The target, a VOC domain-containing protein from the Terrabacteria group, had this sequence: MTGAAVPPPPQVWPTLRARDARSLIAFLVEAFGFEATAVYADGDRVMHAELAWPPGGGVMLGSAKDPAEGGQDPWPLRPGAFGAYVVTDDPDGLFRRAVGAGAEVTAEPHDTDYGSRDFAVRDPEGNHWSFGTYRGEPRRP

The starting design, a minibinder of 64 residues, had this sequence: MRRRRNAPRIYITPSGRVVEVDPNGPLPRPISEEEAERKVEELGLDLFETYEDEDGNLEDRYIR

The predicted pose of the binder on its target:
Amino acid sequence: MTGAAVPPPPQVWPTLRARDARSLIAFLVEAFGFEATAVYADGDRVMHAELAWPPGGGVMLGSAKDPAEGGQDPWPLRPGAFGAYVVTDDPDGLFRRAVGAGAEVTAEPHDTDYGSRDFAVRDPEGNHWSFGTYRGEPRRP
Amino acid sequence: MRRRRNAPRIYITPSGRVVEVDPNGPLPRPISEEEAERKVEELGLDLFETYEDEDGNLEDRYIR
């Protein structure tokens, strides 16, 4: 019997900060199809969120801490400086979805000379997202 | 008047886990139900439940 096609939990969680984290979460869900699996917030301040990529993988994010507030920030990451490559089996369909949700196009869908079909966009915070069919070099046994 | 925005909160997640979330900490910390009850009673921490609404969105509600 095959189990459900739920991938194993991610073992690596890229992390980003957002100036308007609730809006960024909504955008990543609507534009790309991420699934928000945890959102811990106090009003508009998102202390921690986890977004799964349904085929496997995910990211964590939270609100950027205002430097004037003081205190420690264990993730002192600059909003807008994040970049990721995400695997998709349908880059053209995903591209239309992303544009429909207001993503800023930086590369339209195109075939690369290394056997991937890719596109790239920026989210409203200025982070860079590339999507494509390339799955990486297989792990050696 | 400043609220206790630096105080941790305790959430019961949709999977039934109990986590303590510190606004200044790096990650949610899983805690036992006994520890959660103790912290709510002794430290006055707020307890929330995170649930999935009918559209699949995560929402929270205050418990006590």

The site centred on a target strand running from A36 to D42, along with strand residues R45, M47, H48 and M60 and a mostly looped stretch from K65 to W75. At the start, binder residues Y11, T13, V19, V21 and P28 gathered around target Y40, while the binder loop from P23 to P28 reached from target M47 across to P74 and W75.

All structures and binding changes here were computed, not measured, and each outcome reflects how a structure prediction model rated that mutant's interface.

## Mutant 1: position 26

The first substitution was P to M at position 26, in a binder loop where the proline rested against target P74 and W75. Computed binding stayed about the same, and the starting design was retained. Methionine touched the same two residues, suggesting that another nonpolar side chain could cover this patch about equally well.

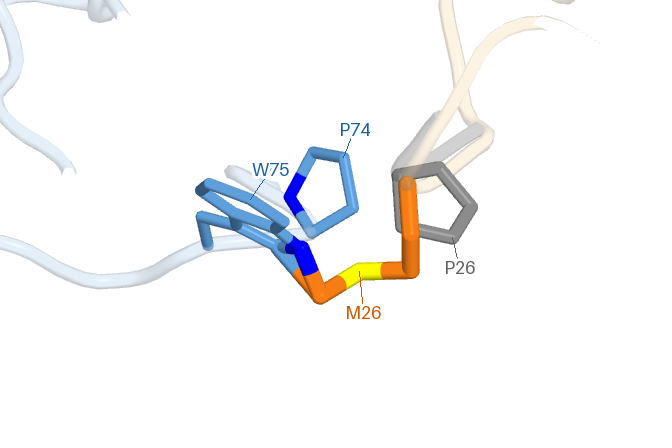
P to M at position 26, with the old side chain in gray, the new one in orange, and target P74 and W75 in blue. In every panel, a dashed line is a polar contact in that particular model; the text goes by what most predictions agree on, which may be fewer bonds.

## Mutant 2: position 28

Further along that loop, P to S at position 28 replaced a proline lying against target Y40 and H48. Predicted affinity decreased. The model could not place this mutant with confidence, so its contacts were unknown, but a small polar side chain may have been a poor substitute for a rigid ring beside two aromatic residues.

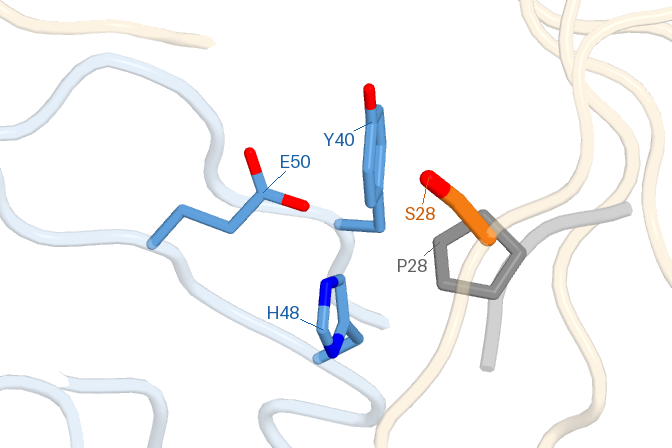
P to S at position 28, with target Y40, H48 and E50.

## Mutant 3: position 11

In the binder's first strand, Y11 lay against target Y40 and M47 and formed a hydrogen bond with the backbone of target A41. With Y to R at position 11, the design was a poorer predicted binder. No reliable bound arrangement emerged. Arginine can donate hydrogen bonds, but its flexible, charged side chain probably could not reproduce the fit of the aromatic ring.

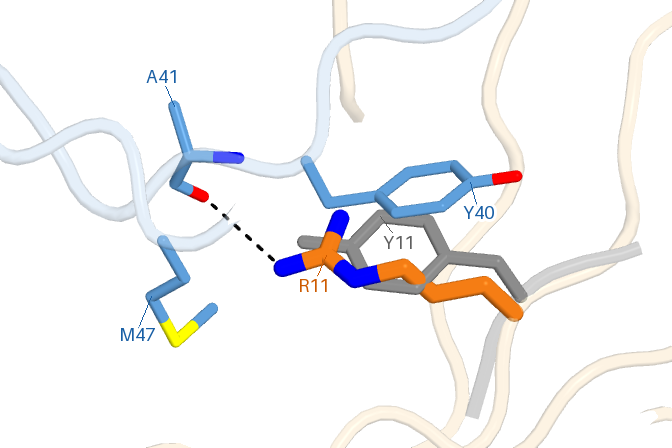
Y to R at position 11, beside target Y40, A41 and M47.

## Mutant 4: position 26

The substitution P to I at position 26 again altered the contact with target P74 and W75. The predicted effect was roughly neutral, and proline stayed. Isoleucine kept both contacts, as methionine had, so this patch appeared to accept nonpolar side chains of quite different shapes.

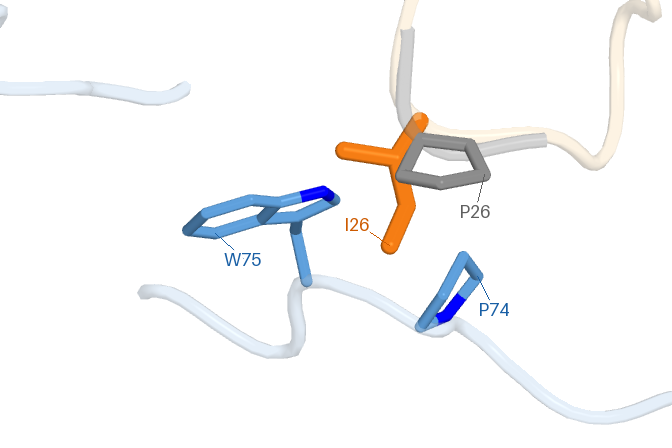
P to I at position 26, beside target P74 and W75.

## Mutant 5: position 13

In the loop after the binder's first strand, T to P at position 13 replaced a threonine that leaned on target Y40. Computed binding went up sharply, and this mutant became the best design so far, with P13 carried forward.

The proline only grazed Y40, so direct contact did not explain the gain. Elsewhere, binder Y11 gained packing against target A41, while binder R9 lost its hydrogen bond to that residue's backbone and its packing against target D42. Like charges also drew close: binder R9 to target R45, and binder D46 to target D42. Because proline restricts the backbone, it may have stiffened the loop and helped seat the adjoining strand.

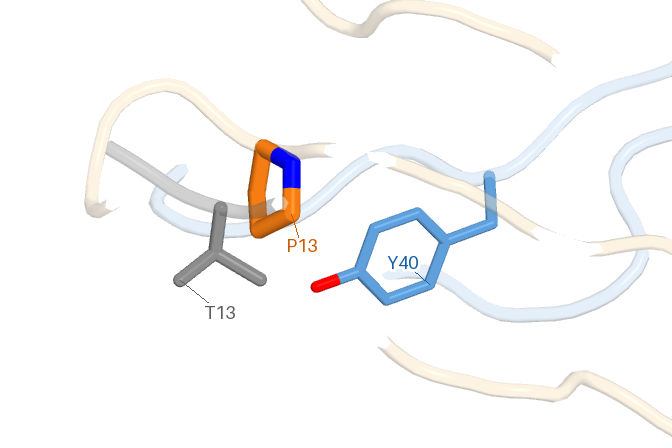
T to P at position 13, with target Y40.

## Mutant 6: position 58

L58, in the binder's fourth strand, lay across target T37, A38 and V39. After L to I at position 58, predicted affinity was essentially unchanged, and leucine was retained. Isoleucine covered the same stretch, and binder R3 gained a salt bridge to target D42. The two equally sized hydrophobic side chains seemed interchangeable here.

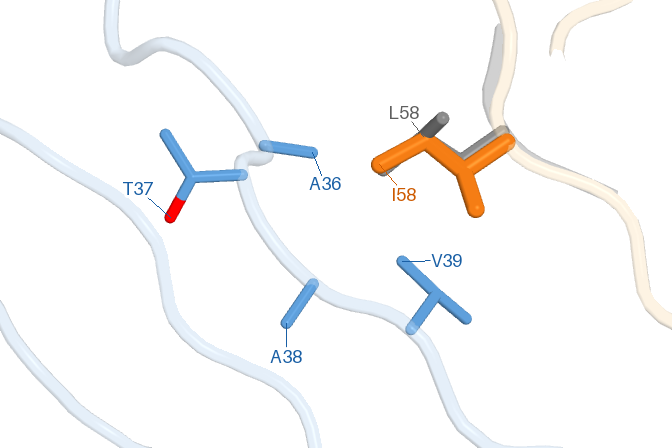
L to I at position 58, along target A36, T37, A38 and V39.

## Mutant 7: position 23

The substitution P to M at position 23 replaced a binder loop proline that touched target M47. This mutant was far less likely to bind, by the model, and had no dependable placement on the target. The proline may have shaped the loop, or methionine may have been too long for the space.

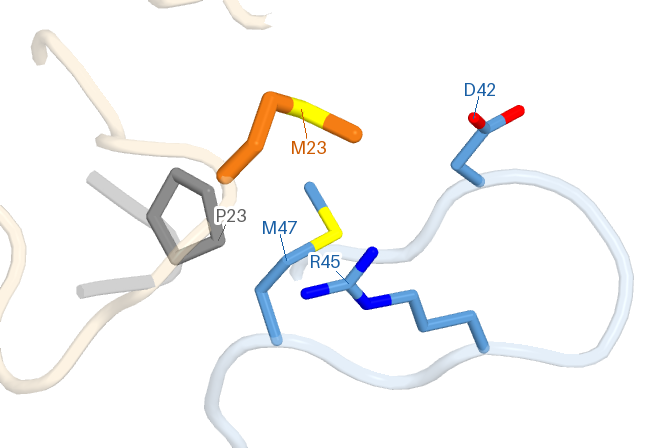
P to M at position 23, near target D42, R45 and M47.

## Mutant 8: position 48

In the binder's third strand, F to Y at position 48 added a hydroxyl to a ring that rested on target D42. The predicted effect was negative. Tyrosine kept the packing and even formed a hydrogen bond with D42, so the contacts offered no clear cause. Polar groups must shed water to pair up, and the new bond may not have repaid that cost.

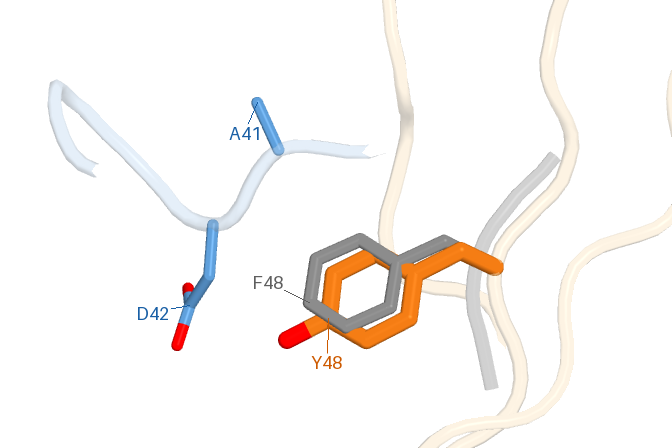
F to Y at position 48, with target A41 and D42.

## Mutant 9: position 28

With P to A at position 28, a methyl group replaced the ring that met target Y40 and H48. Computed binding went down. Alanine still touched both, and binder P23 and P26 gained backbone hydrogen bonds to target R45 and H48, respectively, but binder N24 lost its bond to target K65. These scattered changes suggested that the loop sat differently without its proline.

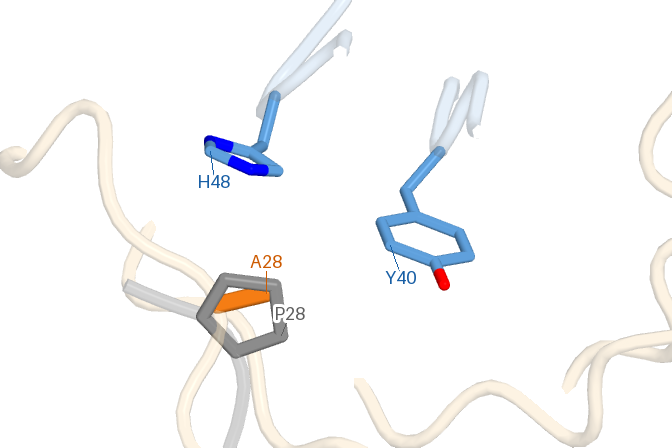
P to A at position 28, beside target Y40 and H48.

## Mutant 10: position 11

In the best design so far, binder Y11 contacted target Y40 and A41 and hydrogen-bonded to the A41 backbone. After Y to V at position 11, predicted affinity decreased steeply. Valine reached only Y40, and neighbouring contacts were lost too, including binder F48 with target D42 and binder D60 with target Y40. Tyrosine therefore seemed both to anchor the binder to the target strand and to support the packing around it.

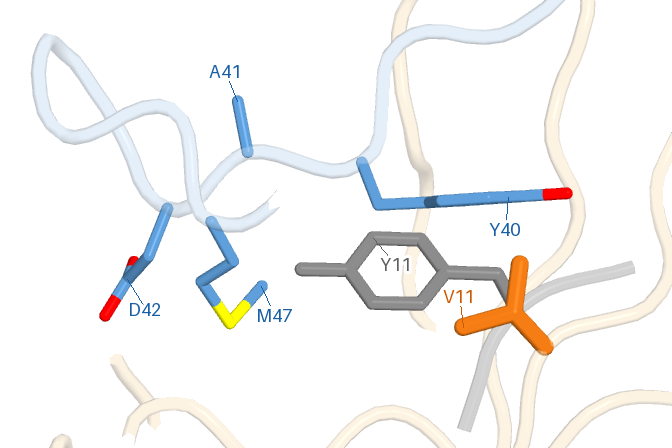
Y to V at position 11, with target Y40, A41, D42 and M47.

## Mutant 11: position 25

The substitution G to K at position 25 added a long, positive side chain where a binder loop glycine had only brushed target P74. The result was a much poorer predicted binder, for which the model found no convincing complex. Repulsion from target R45 and K65 was one possible cause, but there were no reliable contacts to support it.

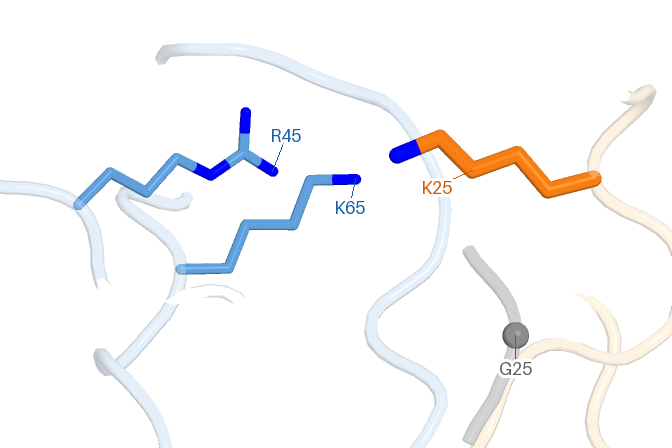
G to K at position 25, overlaid on the earlier design's pose, with target R45 and K65.

## Mutant 12: position 11

Next, Y to M at position 11 removed the tyrosine that packed against target Y40 and A41 and bonded to the A41 backbone. The predicted effect was strongly negative, and the binder's placement was uncertain. Taken with arginine and valine, methionine suggested that neither length nor hydrophobicity could replace a flat ring tipped with a hydroxyl.

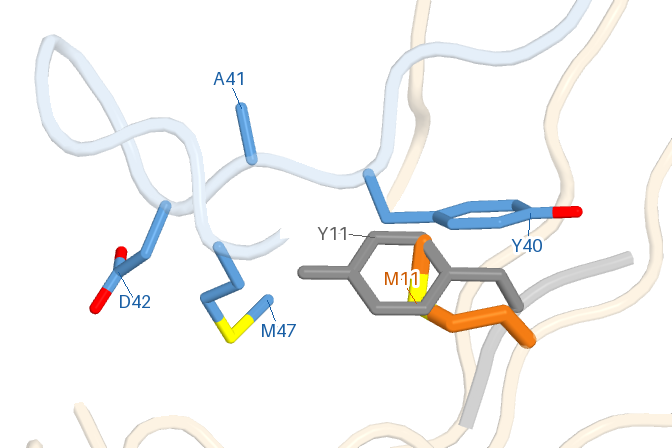
Y to M at position 11, among target Y40, A41, D42 and M47.

## Mutant 13: position 25

With G to V at position 25, a branched, nonpolar residue replaced the glycine that skimmed target P74. Computed binding went down a long way, leaving no trustworthy complex to inspect. Valine is uncharged, so repulsion could not account for both this result and that of lysine. Its branching next to the backbone may have suited the loop poorly, but the cause remained unclear.

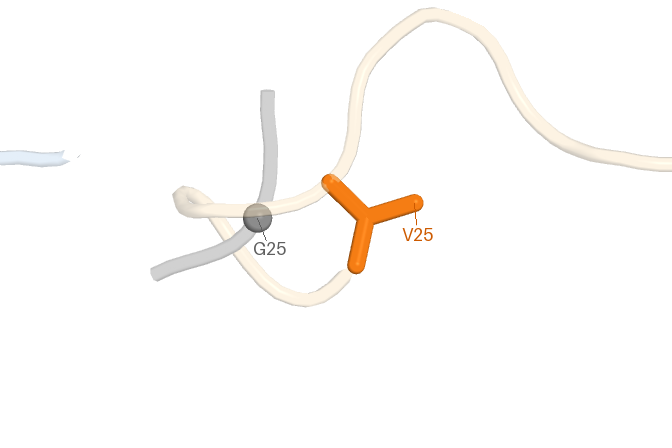
G to V at position 25, overlaid on the earlier design's pose, with no target residue close enough to be drawn.

## Mutant 14: position 60

D60, in the binder's fourth strand, touched target Y40 and A41 and formed a hydrogen bond with the A41 backbone. The substitution D to L at position 60 made the design less likely to bind, by the model. Leucine kept only the packing against A41. Its side chain cannot form hydrogen bonds, and losing that link to the target backbone was a plausible reason.

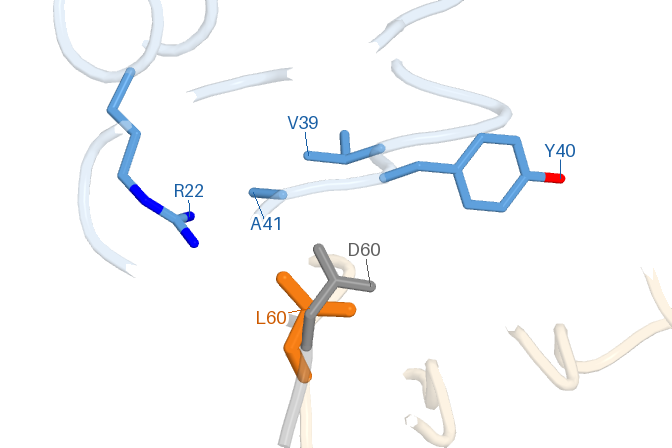
D to L at position 60, with target R22, V39, Y40 and A41.

## Mutant 15: position 28

The substitution P to V at position 28 put a nonpolar residue of similar size in place of the proline against target Y40 and H48. Predicted affinity decreased. Valine preserved both contacts, but the binder loop changed partners: N24 traded its hydrogen bond to target K65 for packing against target P74, P26 gained a backbone bond to target H48, and L27 lost contact with target M60. Serine, alanine and valine had all fallen short, which pointed to proline's control of loop shape.

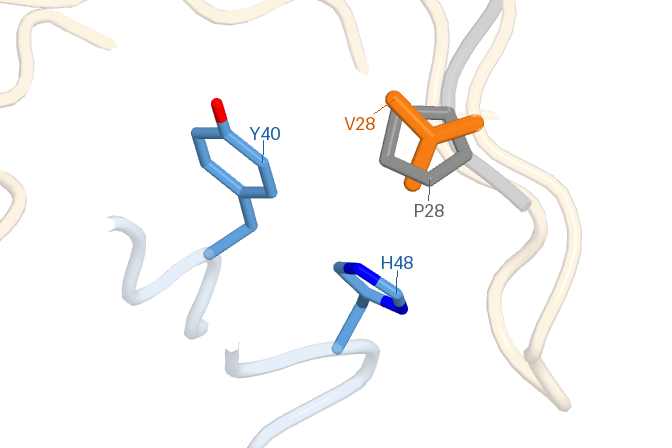
P to V at position 28, with target Y40 and H48.

## Mutant 16: position 60

With D to S at position 60, a small neutral residue replaced the aspartate that contacted target Y40 and A41 and bonded to the A41 backbone. The predicted effect was positive, and S60 joined P13 in the best design so far.

Serine kept both the hydrogen bond and the packing at A41. It no longer touched target Y40, but binder T50 now did. Binder N6 also bonded to the backbone of target E69, and binder N24 met target G71. The contrast with leucine suggested that this position favored a compact hydrogen-bonding group, perhaps better without a charge to bury.

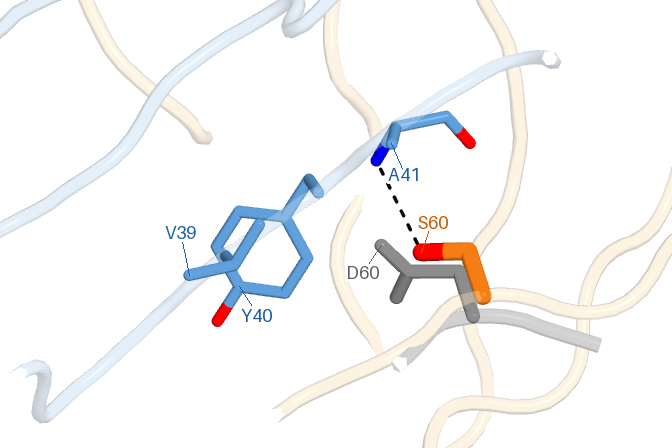
D to S at position 60, beside target V39, Y40 and A41.

## Mutant 17: position 25

The substitution G to Y at position 25 placed an aromatic ring where glycine had made only slight contact with target P74. Predicted affinity increased, and Y25 was carried forward in the best design so far. Tyrosine itself hardly touched P74, and the recently gained contacts of binder N6 with the target E69 backbone and binder N24 with target G71 disappeared. The contacts explained neither the gain nor why tyrosine differed so much from lysine and valine.

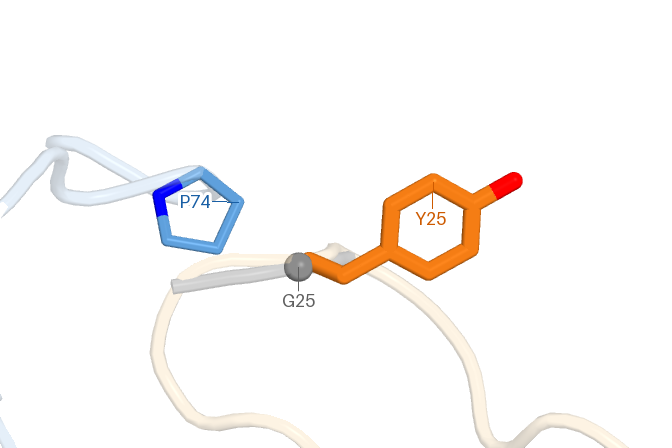
G to Y at position 25, with target P74.

## Mutant 18: position 50

In the binder's third strand, T to F at position 50 enlarged a residue that sat against target Y40. Computed binding went down, and threonine stayed. Phenylalanine spread over target A38, V39 and Y40, and binder S60 gained a hydrogen bond to the target V39 backbone, but binder L58 lost contact with target A36. The bulky ring may have disturbed the seating of the neighbouring binder strand despite making broader contact itself.

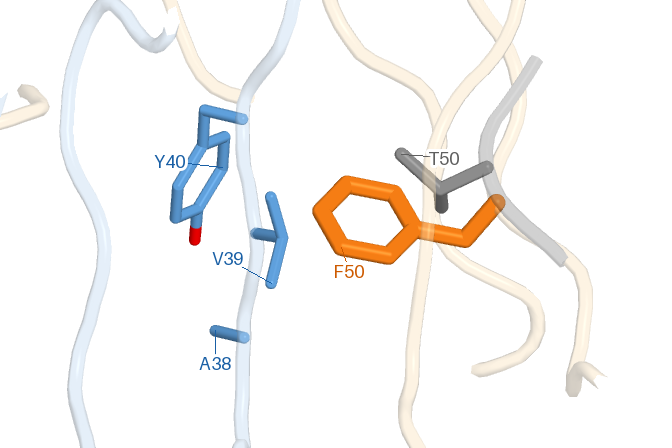
T to F at position 50, along target A38, V39 and Y40.

## The final design and its interface

The best design overall was mutant 17, with this sequence: MRRRRNAPRIYIPPSGRVVEVDPNYPLPRPISEEEAERKVEELGLDLFETYEDEDGNLESRYIR

It combined T to P at position 13, G to Y at position 25 and D to S at position 60. It was a far better predicted binder than the starting design, and its interface was modelled with confidence.

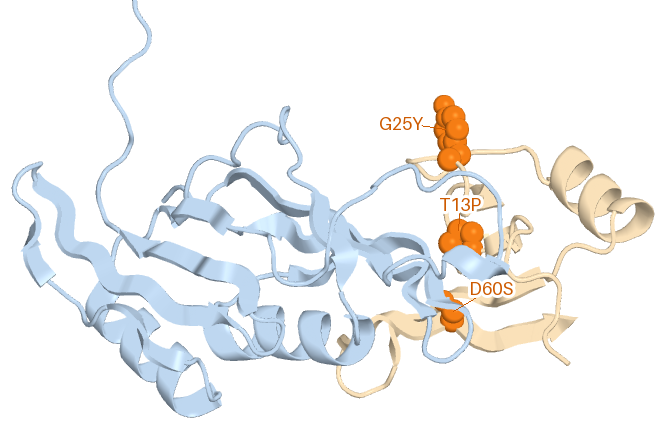
The whole final complex, with the target in pale blue, the binder in pale orange, and the side chains that differ from the start as orange spheres.

The predictions favored a largely nonpolar cluster around target Y40, supplied by binder Y11, V19, V21, P28 and T50, together with hydrogen bonds from binder Y11 and S60 to the backbone of target A41. Salt bridges from binder R3 and R9 to target D42, and from binder E59 to target R22, accompanied this core, although no mutant tested them directly.

Among the side chains tried on the binder, the model preferred tyrosine at position 11, a small neutral hydrogen-bonding residue at 60, phenylalanine at 48 and threonine at 50. In the loops it favored proline at 13, 23 and 28, probably for backbone shape, and tyrosine at 25 for reasons that remained unexplained. Positions 26 and 58 tolerated the other nonpolar residues tried.

The predictions argued against replacing binder Y11, P23 or P28, placing lysine or valine at 25, or giving up the hydrogen bond at 60. They also disfavored an added hydroxyl at 48 and a large ring at 50, where extra contacts came with weaker predicted binding.